# Mutations in a nanobody against antibiotic biosynthesis monooxygenase

The target is an antibiotic biosynthesis monooxygenase from Actinomycetota.

Target sequence, possibly a single domain: MVIIAGTIQMDPDKVADAMPAIVALMTATWAEDGCIDYVLSADPVRAGGIRIFEKWESDEALAAHMKAPHMAEFQQKAGDFGITAMSVERFDGATASKLI

Starting nanobody, numbered sequentially along the chain: AVQLQASGGGFVQPGGSLRLSCAASGFKFFLYAMGWFRQAPGKEREFVSAIVQDGSTTYYADSVKGRFTISRDNSKNTVYLQMNSLRAEDTATYYCARAFFFTTGGYDDPELYDVWGQGTQVTVSS

Computed backbone of the complex, before any changes:
Amino acid sequence: MVIIAGTIQMDPDKVADAMPAIVALMTATWAEDGCIDYVLSADPVRAGGIRIFEKWESDEALAAHMKAPHMAEFQQKAGDFGITAMSVERFDGATASKLI
Amino acid sequence: AVQLQASGGGFVQPGGSLRLSCAASGFKFFLYAMGWFRQAPGKEREFVSAIVQDGSTTYYADSVKGRFTISRDNSKNTVYLQMNSLRAEDTATYYCARAFFFTTGGYDDPELYDVWGQGTQVTVSS
Repeated sequence: MVIIAGTIQMDPDKVADAMPAIVALMTATWAEDGCIDYVLSADPVRAGGIRIFEKWESDEALAAHMKAPHMAEFQQKAGDFGITAMSVERFDGATASKLI
Repeated sequence: AVQLQASGGGFVQPGGSLRLSCAASGFKFFLYAMGWFRQAPGKEREFVSAIVQDGSTTYYADSVKGRFTISRDNSKNTVYLQMNSLRAEDTATYYCARAFFFTTGGYDDPELYDVWGQGTQVTVSS
């Protein structure tokens, strides 16, 4: 299981305009084989902050996601979001234990 | 216009050194991982090296590990490849490339790069 977690910082004034593209990306990604979870959320405290959380069954599923048409479409639109920083990490070999 | 301009190639003797540069324009360079690939006549394009957005993580093909060093200067929108201990088998056209936005792995796969430079020739010959 592969976990991707991180943040994007964008122009706070552009978050509302970016949200339709973000929703389209998430919706299409949820339909991909091997996508367990895929979230891009506005940070409720940090204006312009977007929180990233993804869970993938395998490296192969993640690699296929990187080549998906909806990723390419999102990447083209993301040029207009006023992104100033990104920090994204990959966690391999994660084992989940239920806490609740 | 999004452009990558590679330069710094030339003729060099075996054991010599060259430093390639790739100047980027038309996009926010600091948001993108960058890579170097090479292609010798009659061969497929092959991965050489990659560097993440802030330069903190680097990747190398086994054939160049220990001899080549990738670096970047985000204030100059430039990625570099320092090539030391050059061998005849390093002779190729070297291409710099920009990874897709949000690429988080697979940096050796040329399909994950969306902008390519024109290339610069490196010739290693005695």

All structures and effects on binding described here come from computation, and none has been measured.

## K28->F

What happens when the nanobody's K28, in CDR1, becomes phenylalanine?

Predicted binding is reduced relative to the starting design, which remains the baseline. K28 forms a hydrogen bond to the backbone of target I83, in a loop, and a phenylalanine side chain cannot supply such a bond. The variant has no reliably modelled pose, so what the ring does instead is unknown.

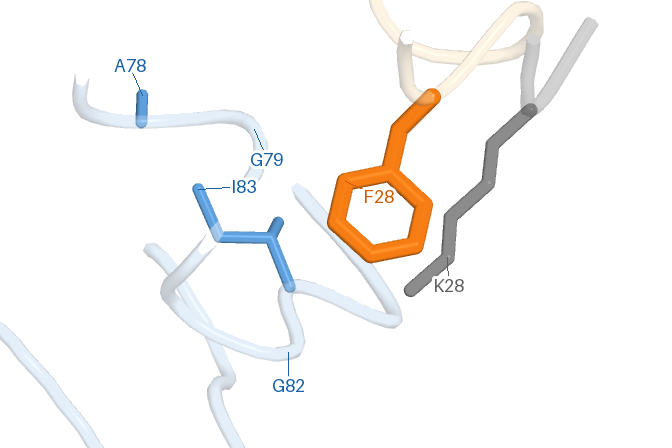
K28->F near target A78, G79, G82 and I83, with the old side chain in gray, the new one in orange and target residues in blue. Here and below, any dashes link polar atoms that lie close in one sampled model; some don't hold up in repeat predictions, and the text doesn't count them.

## F30->H

How does histidine compare with phenylalanine at CDR1 position 30?

Predicted binding is essentially unchanged, and the baseline keeps F30. Where phenylalanine rests against target T84, histidine hydrogen-bonds to that residue's backbone. Elsewhere, binder L31 gains contact with target A85 and binder F102 with target A78, while binder F101 stops packing against target Q75 and binder E111 loses its salt bridge to target K67. These gains and losses may roughly cancel.

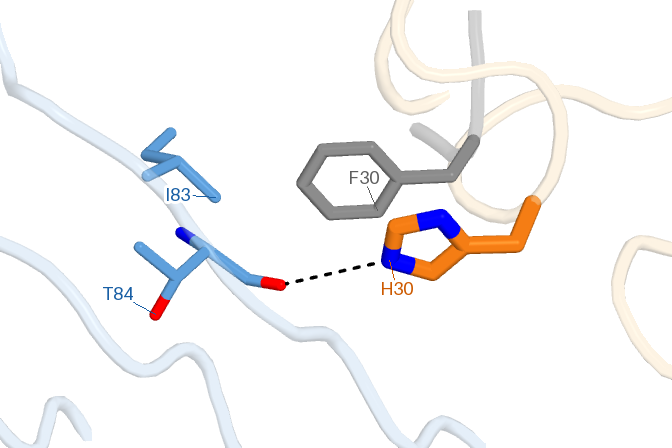
F30->H beside target I83 and T84.

## F100->Y

What does adding a hydroxyl to F100, in CDR3, do?

F100->Y ranks about level with the baseline and is not carried forward. Both rings lie against Q75 in a target helix. The hydroxyl picks up no steady hydrogen bond, which may be why it makes so little difference.

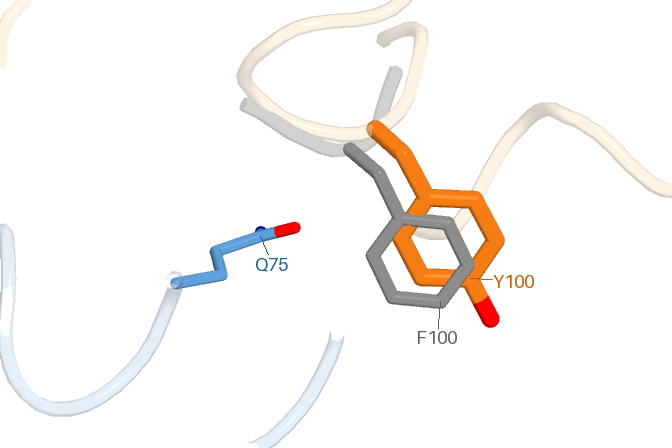
F100->Y next to target Q75.

## K28->L

How does leucine fare at binder position 28?

K28->L is disfavored by the calculation, so lysine stays. Leucine's side chain cannot reproduce the hydrogen bond to the backbone of target I83, and the variant's placement on the target is too uncertain to interpret. Together with the phenylalanine result, this suggests that hydrophobic side chains suit the position poorly.

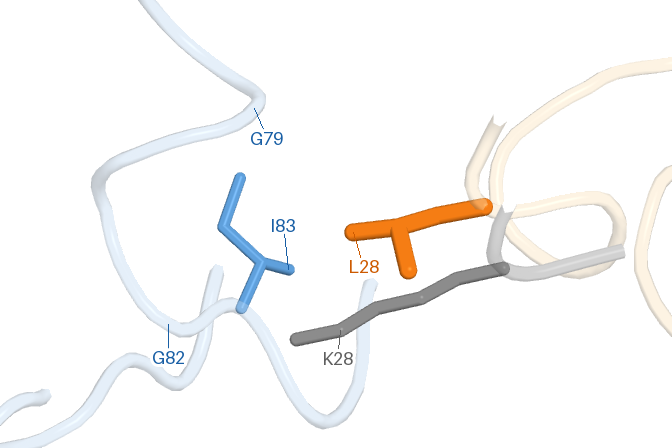
K28->L with target G79, G82 and I83.

## K28->D

What if aspartate reverses the charge at position 28?

Predicted binding stays about the same, and the baseline retains K28. The hydrogen bond to target I83 disappears, and D28 makes no lasting contact with the target. Loss of that bond alone therefore cannot explain the phenylalanine and leucine results. A likelier reading is that this position prefers a charged, well-hydrated side chain of either sign.

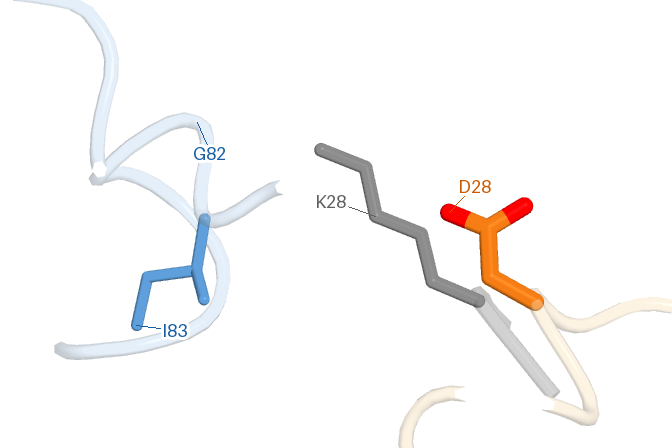
K28->D near target G82 and I83.

## F101->Y

What is the effect of tyrosine in place of F101, in CDR3?

The variant ranks lower and is set aside. F101 hydrogen-bonds through its backbone to target Q75 and lies among target Q75, A78, I83 and M86. A hydroxyl might crowd this largely nonpolar patch or be buried without a partner. Both ideas are tentative, because the tyrosine variant yields no trustworthy pose.

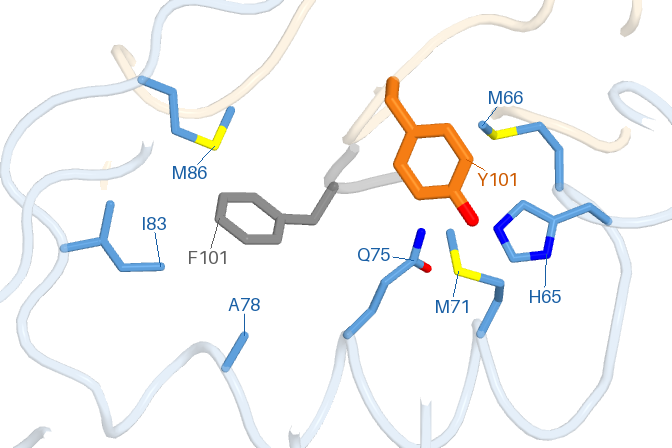
F101->Y laid onto the earlier design's pose, among target residues including Q75, A78, I83 and M86.

## F102->V

How does the design respond to valine at CDR3 position 102?

F102->V is computed to be unfavorable, and phenylalanine is retained. Its ring contacts a hydrophobic cluster formed by target I8 and M86, on strands, and target F74, on a helix. The short, branched valine probably cannot span that space, although the modelled complex is too uncertain to confirm it.

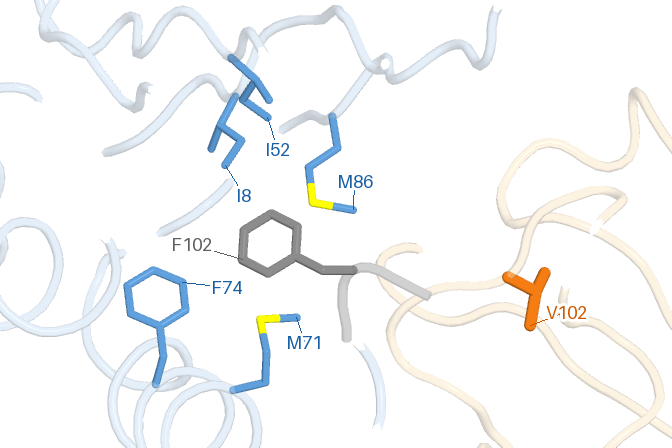
F102->V laid onto the earlier design's pose, with target I8, I52, M71, F74 and M86.

## G106->F

What comes of replacing G106, in CDR3, with phenylalanine?

Predicted binding is improved, and G106->F enters the baseline. Glycine has no stable contact with the target, whereas the ring settles against target D59, L62, A63 and M66, along one face of a helix. Covering this mostly nonpolar surface is the likely source of the gain. A new hydrogen bond from binder D114 to target Q75 may also contribute.

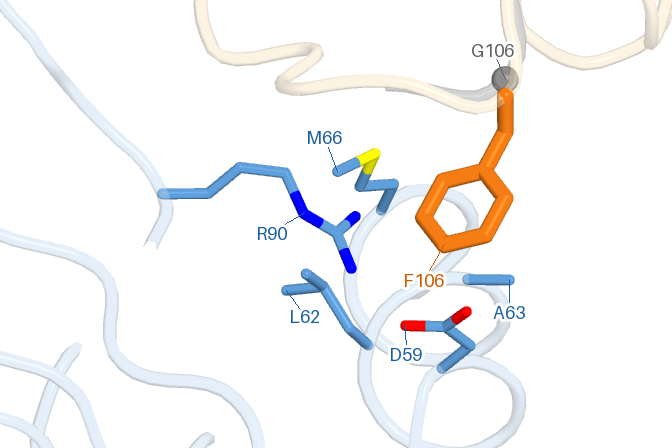
G106->F with target D59, L62, A63, M66 and R90.

## F106->D

Where does aspartate at position 106 rank?

It ranks lower than the baseline, which keeps F106. The packing along target D59, L62, A63 and M66 shrinks to a glancing contact with A63. Aspartate is probably too short and polar to cover this surface, and its negative charge may be unwelcome near target D59.

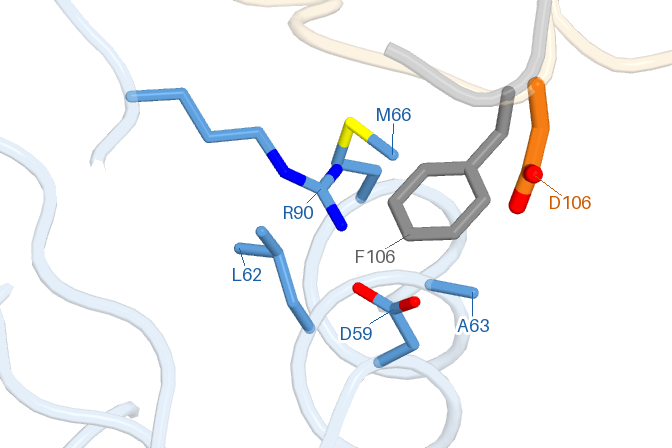
F106->D with target D59, L62, A63, M66 and R90.

## F30->P

What does proline do at CDR1 position 30?

F30->P leaves predicted binding about where it is and is not adopted. The contact between F30 and target T84 goes, and proline makes no steady one in its place. As with histidine, the result suggests that the phenyl ring contributes little here.

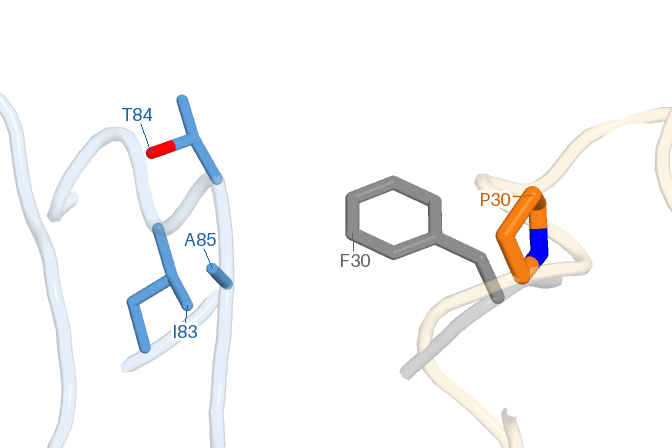
F30->P beside target I83, T84 and A85.

## E111->R

What follows when E111, in CDR3, becomes arginine?

The calculation disfavors the mutation, so glutamate stays. E111 forms a salt bridge with K67 on a target helix. Arginine still lies against that lysine, but it brings positive charges close together, and trading attraction for repulsion plausibly explains the drop. Binder F106 also loses its contact with target M66.

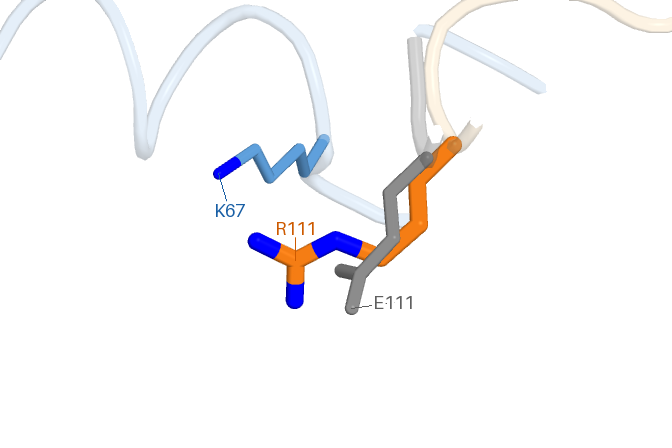
E111->R next to target K67.

## F106->V

How does valine compare with phenylalanine at position 106?

Predicted binding is reduced, and F106 again remains. Valine keeps the contact with target A63 but not those with D59, L62 and M66. Binder E111 also loses its salt bridge to target K67, while binder D109 gains packing against that lysine. Taken with glycine and aspartate, this suggests that the position needs reach as well as nonpolar character.

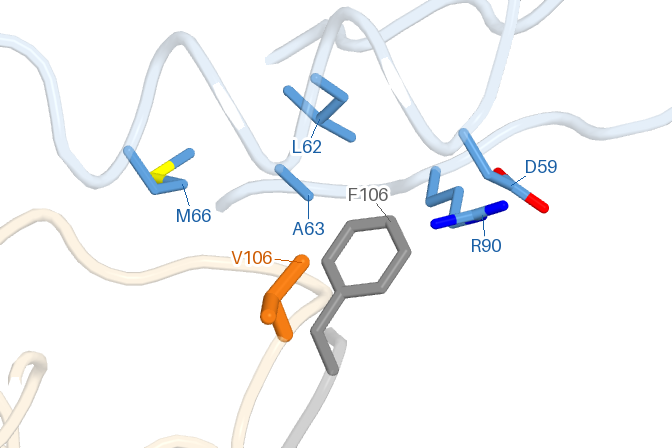
F106->V with target D59, L62, A63, M66 and R90.

## F101->L

What about leucine at CDR3 position 101?

F101->L is favored by the calculation and joins G106->F in the baseline. Leucine preserves the backbone hydrogen bond to target Q75 and the contact with target M86, but gives up packing against Q75 and I83. Binder L31 now reaches target M86, and binder D114 loses its hydrogen bond to target Q75.

These contacts do not clearly explain the gain. Since tyrosine ranks below phenylalanine and leucine above it, one inference is that a smaller nonpolar side chain fits the space more comfortably.

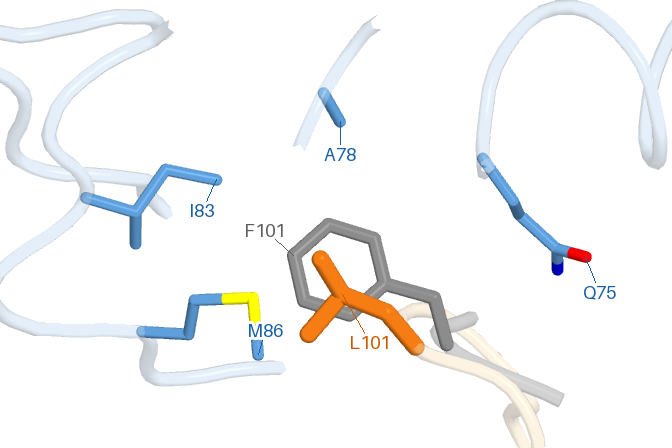
F101->L among target Q75, A78, I83 and M86.

## L31->V

What is the result of shortening L31, in CDR1, to valine?

The change is computed to be unfavorable, and leucine is kept. L31 sits against target I83 and M86, which valine only grazes. Binder L101 gains contact with target A78, apparently without making up the difference. Leucine's extra length seems necessary to reach this hydrophobic patch.

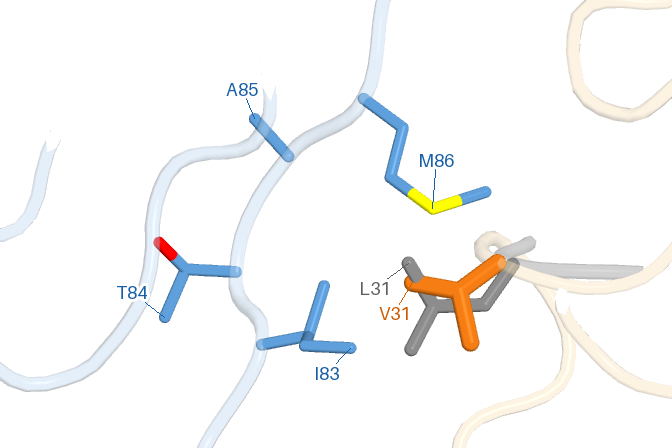
L31->V beside target I83, T84, A85 and M86.

## F100->S

How does serine fare at CDR3 position 100?

The variant ranks higher, and F100->S is carried forward. Phenylalanine lies against target Q75, while serine hardly reaches it, so the contacts offer no direct explanation. With phenylalanine and tyrosine ranking alike, a small polar residue may avoid exposing a bulky ring or give the loop more room to settle.

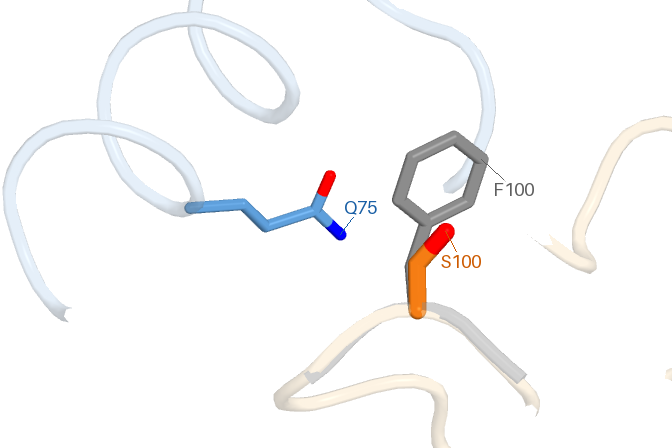
F100->S next to target Q75.

## F30->L and Q53->N

What happens when F30->L in CDR1 is combined with Q53->N in CDR2?

Predicted binding is improved, and both mutations enter the baseline. L30 only brushes target T84, against which F30 packs. Q53 makes marginal contact with target M86, whereas the shorter N53 hydrogen-bonds to its backbone. Binder F102 also gains contact with target Q75.

An amide is a natural partner for a strand's backbone, so the new bond is a plausible contributor. Neither mutation is tested alone, however, and neither can be given the credit.

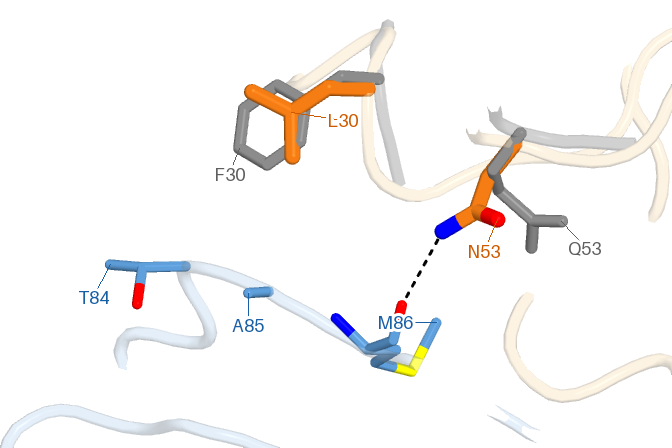
F30->L and Q53->N with target T84, A85 and M86.

## The resulting design

The best design overall carries F30->L, Q53->N, F100->S, F101->L and G106->F, and it ranks far higher than the starting nanobody in predicted binding.

Its sequence is: AVQLQASGGGFVQPGGSLRLSCAASGFKFLLYAMGWFRQAPGKEREFVSAIVNDGSTTYYADSVKGRFTISRDNSKNTVYLQMNSLRAEDTATYYCARASLFTTGFYDDPELYDVWGQGTQVTVSS

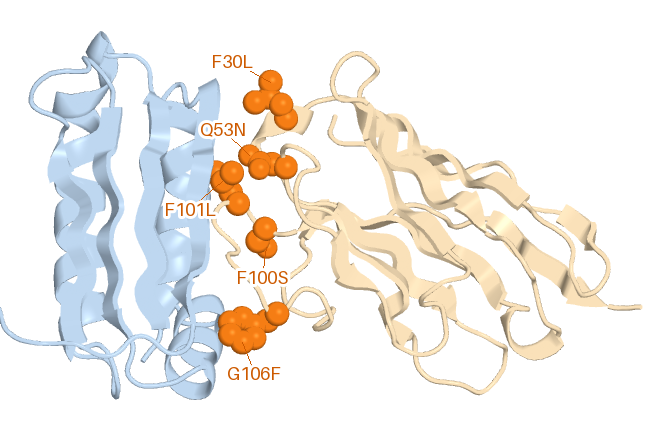
The whole complex, with the target in pale blue, the binder in pale orange and the side chains that differ from the start as orange spheres.

## What does this target want from a binder?

The predictions favor a largely hydrophobic interface, carried mainly by CDR3, with side chains sized to each site. Large rings suit binder positions 102 and 106. F102 meets target I8, F74, Q75, A78, I83 and M86, while F106 covers the target helix at D59, L62, A63 and M66. Leucine is the preferred residue of those tried at binder position 101, against target M86, and at 31, against target I83 and A85. Binder T104 on target V88 and binder L112 on target M66 and K67 add packing, though neither is varied.

Polar contacts complete the modelled interface. Binder D109 and E111 offer negative charge to target K67, binder N53 bonds to the backbone of target M86, and the backbone of binder L101 bonds to target Q75. On the binder, position 28 accepts lysine or aspartate, position 30 tolerates quite different residues, and position 100 ranks higher with serine than with phenylalanine.

The calculations argue against hydrophobic residues at binder position 28, tyrosine at 101, positive charge at 111, and short side chains at 31, 102 or 106.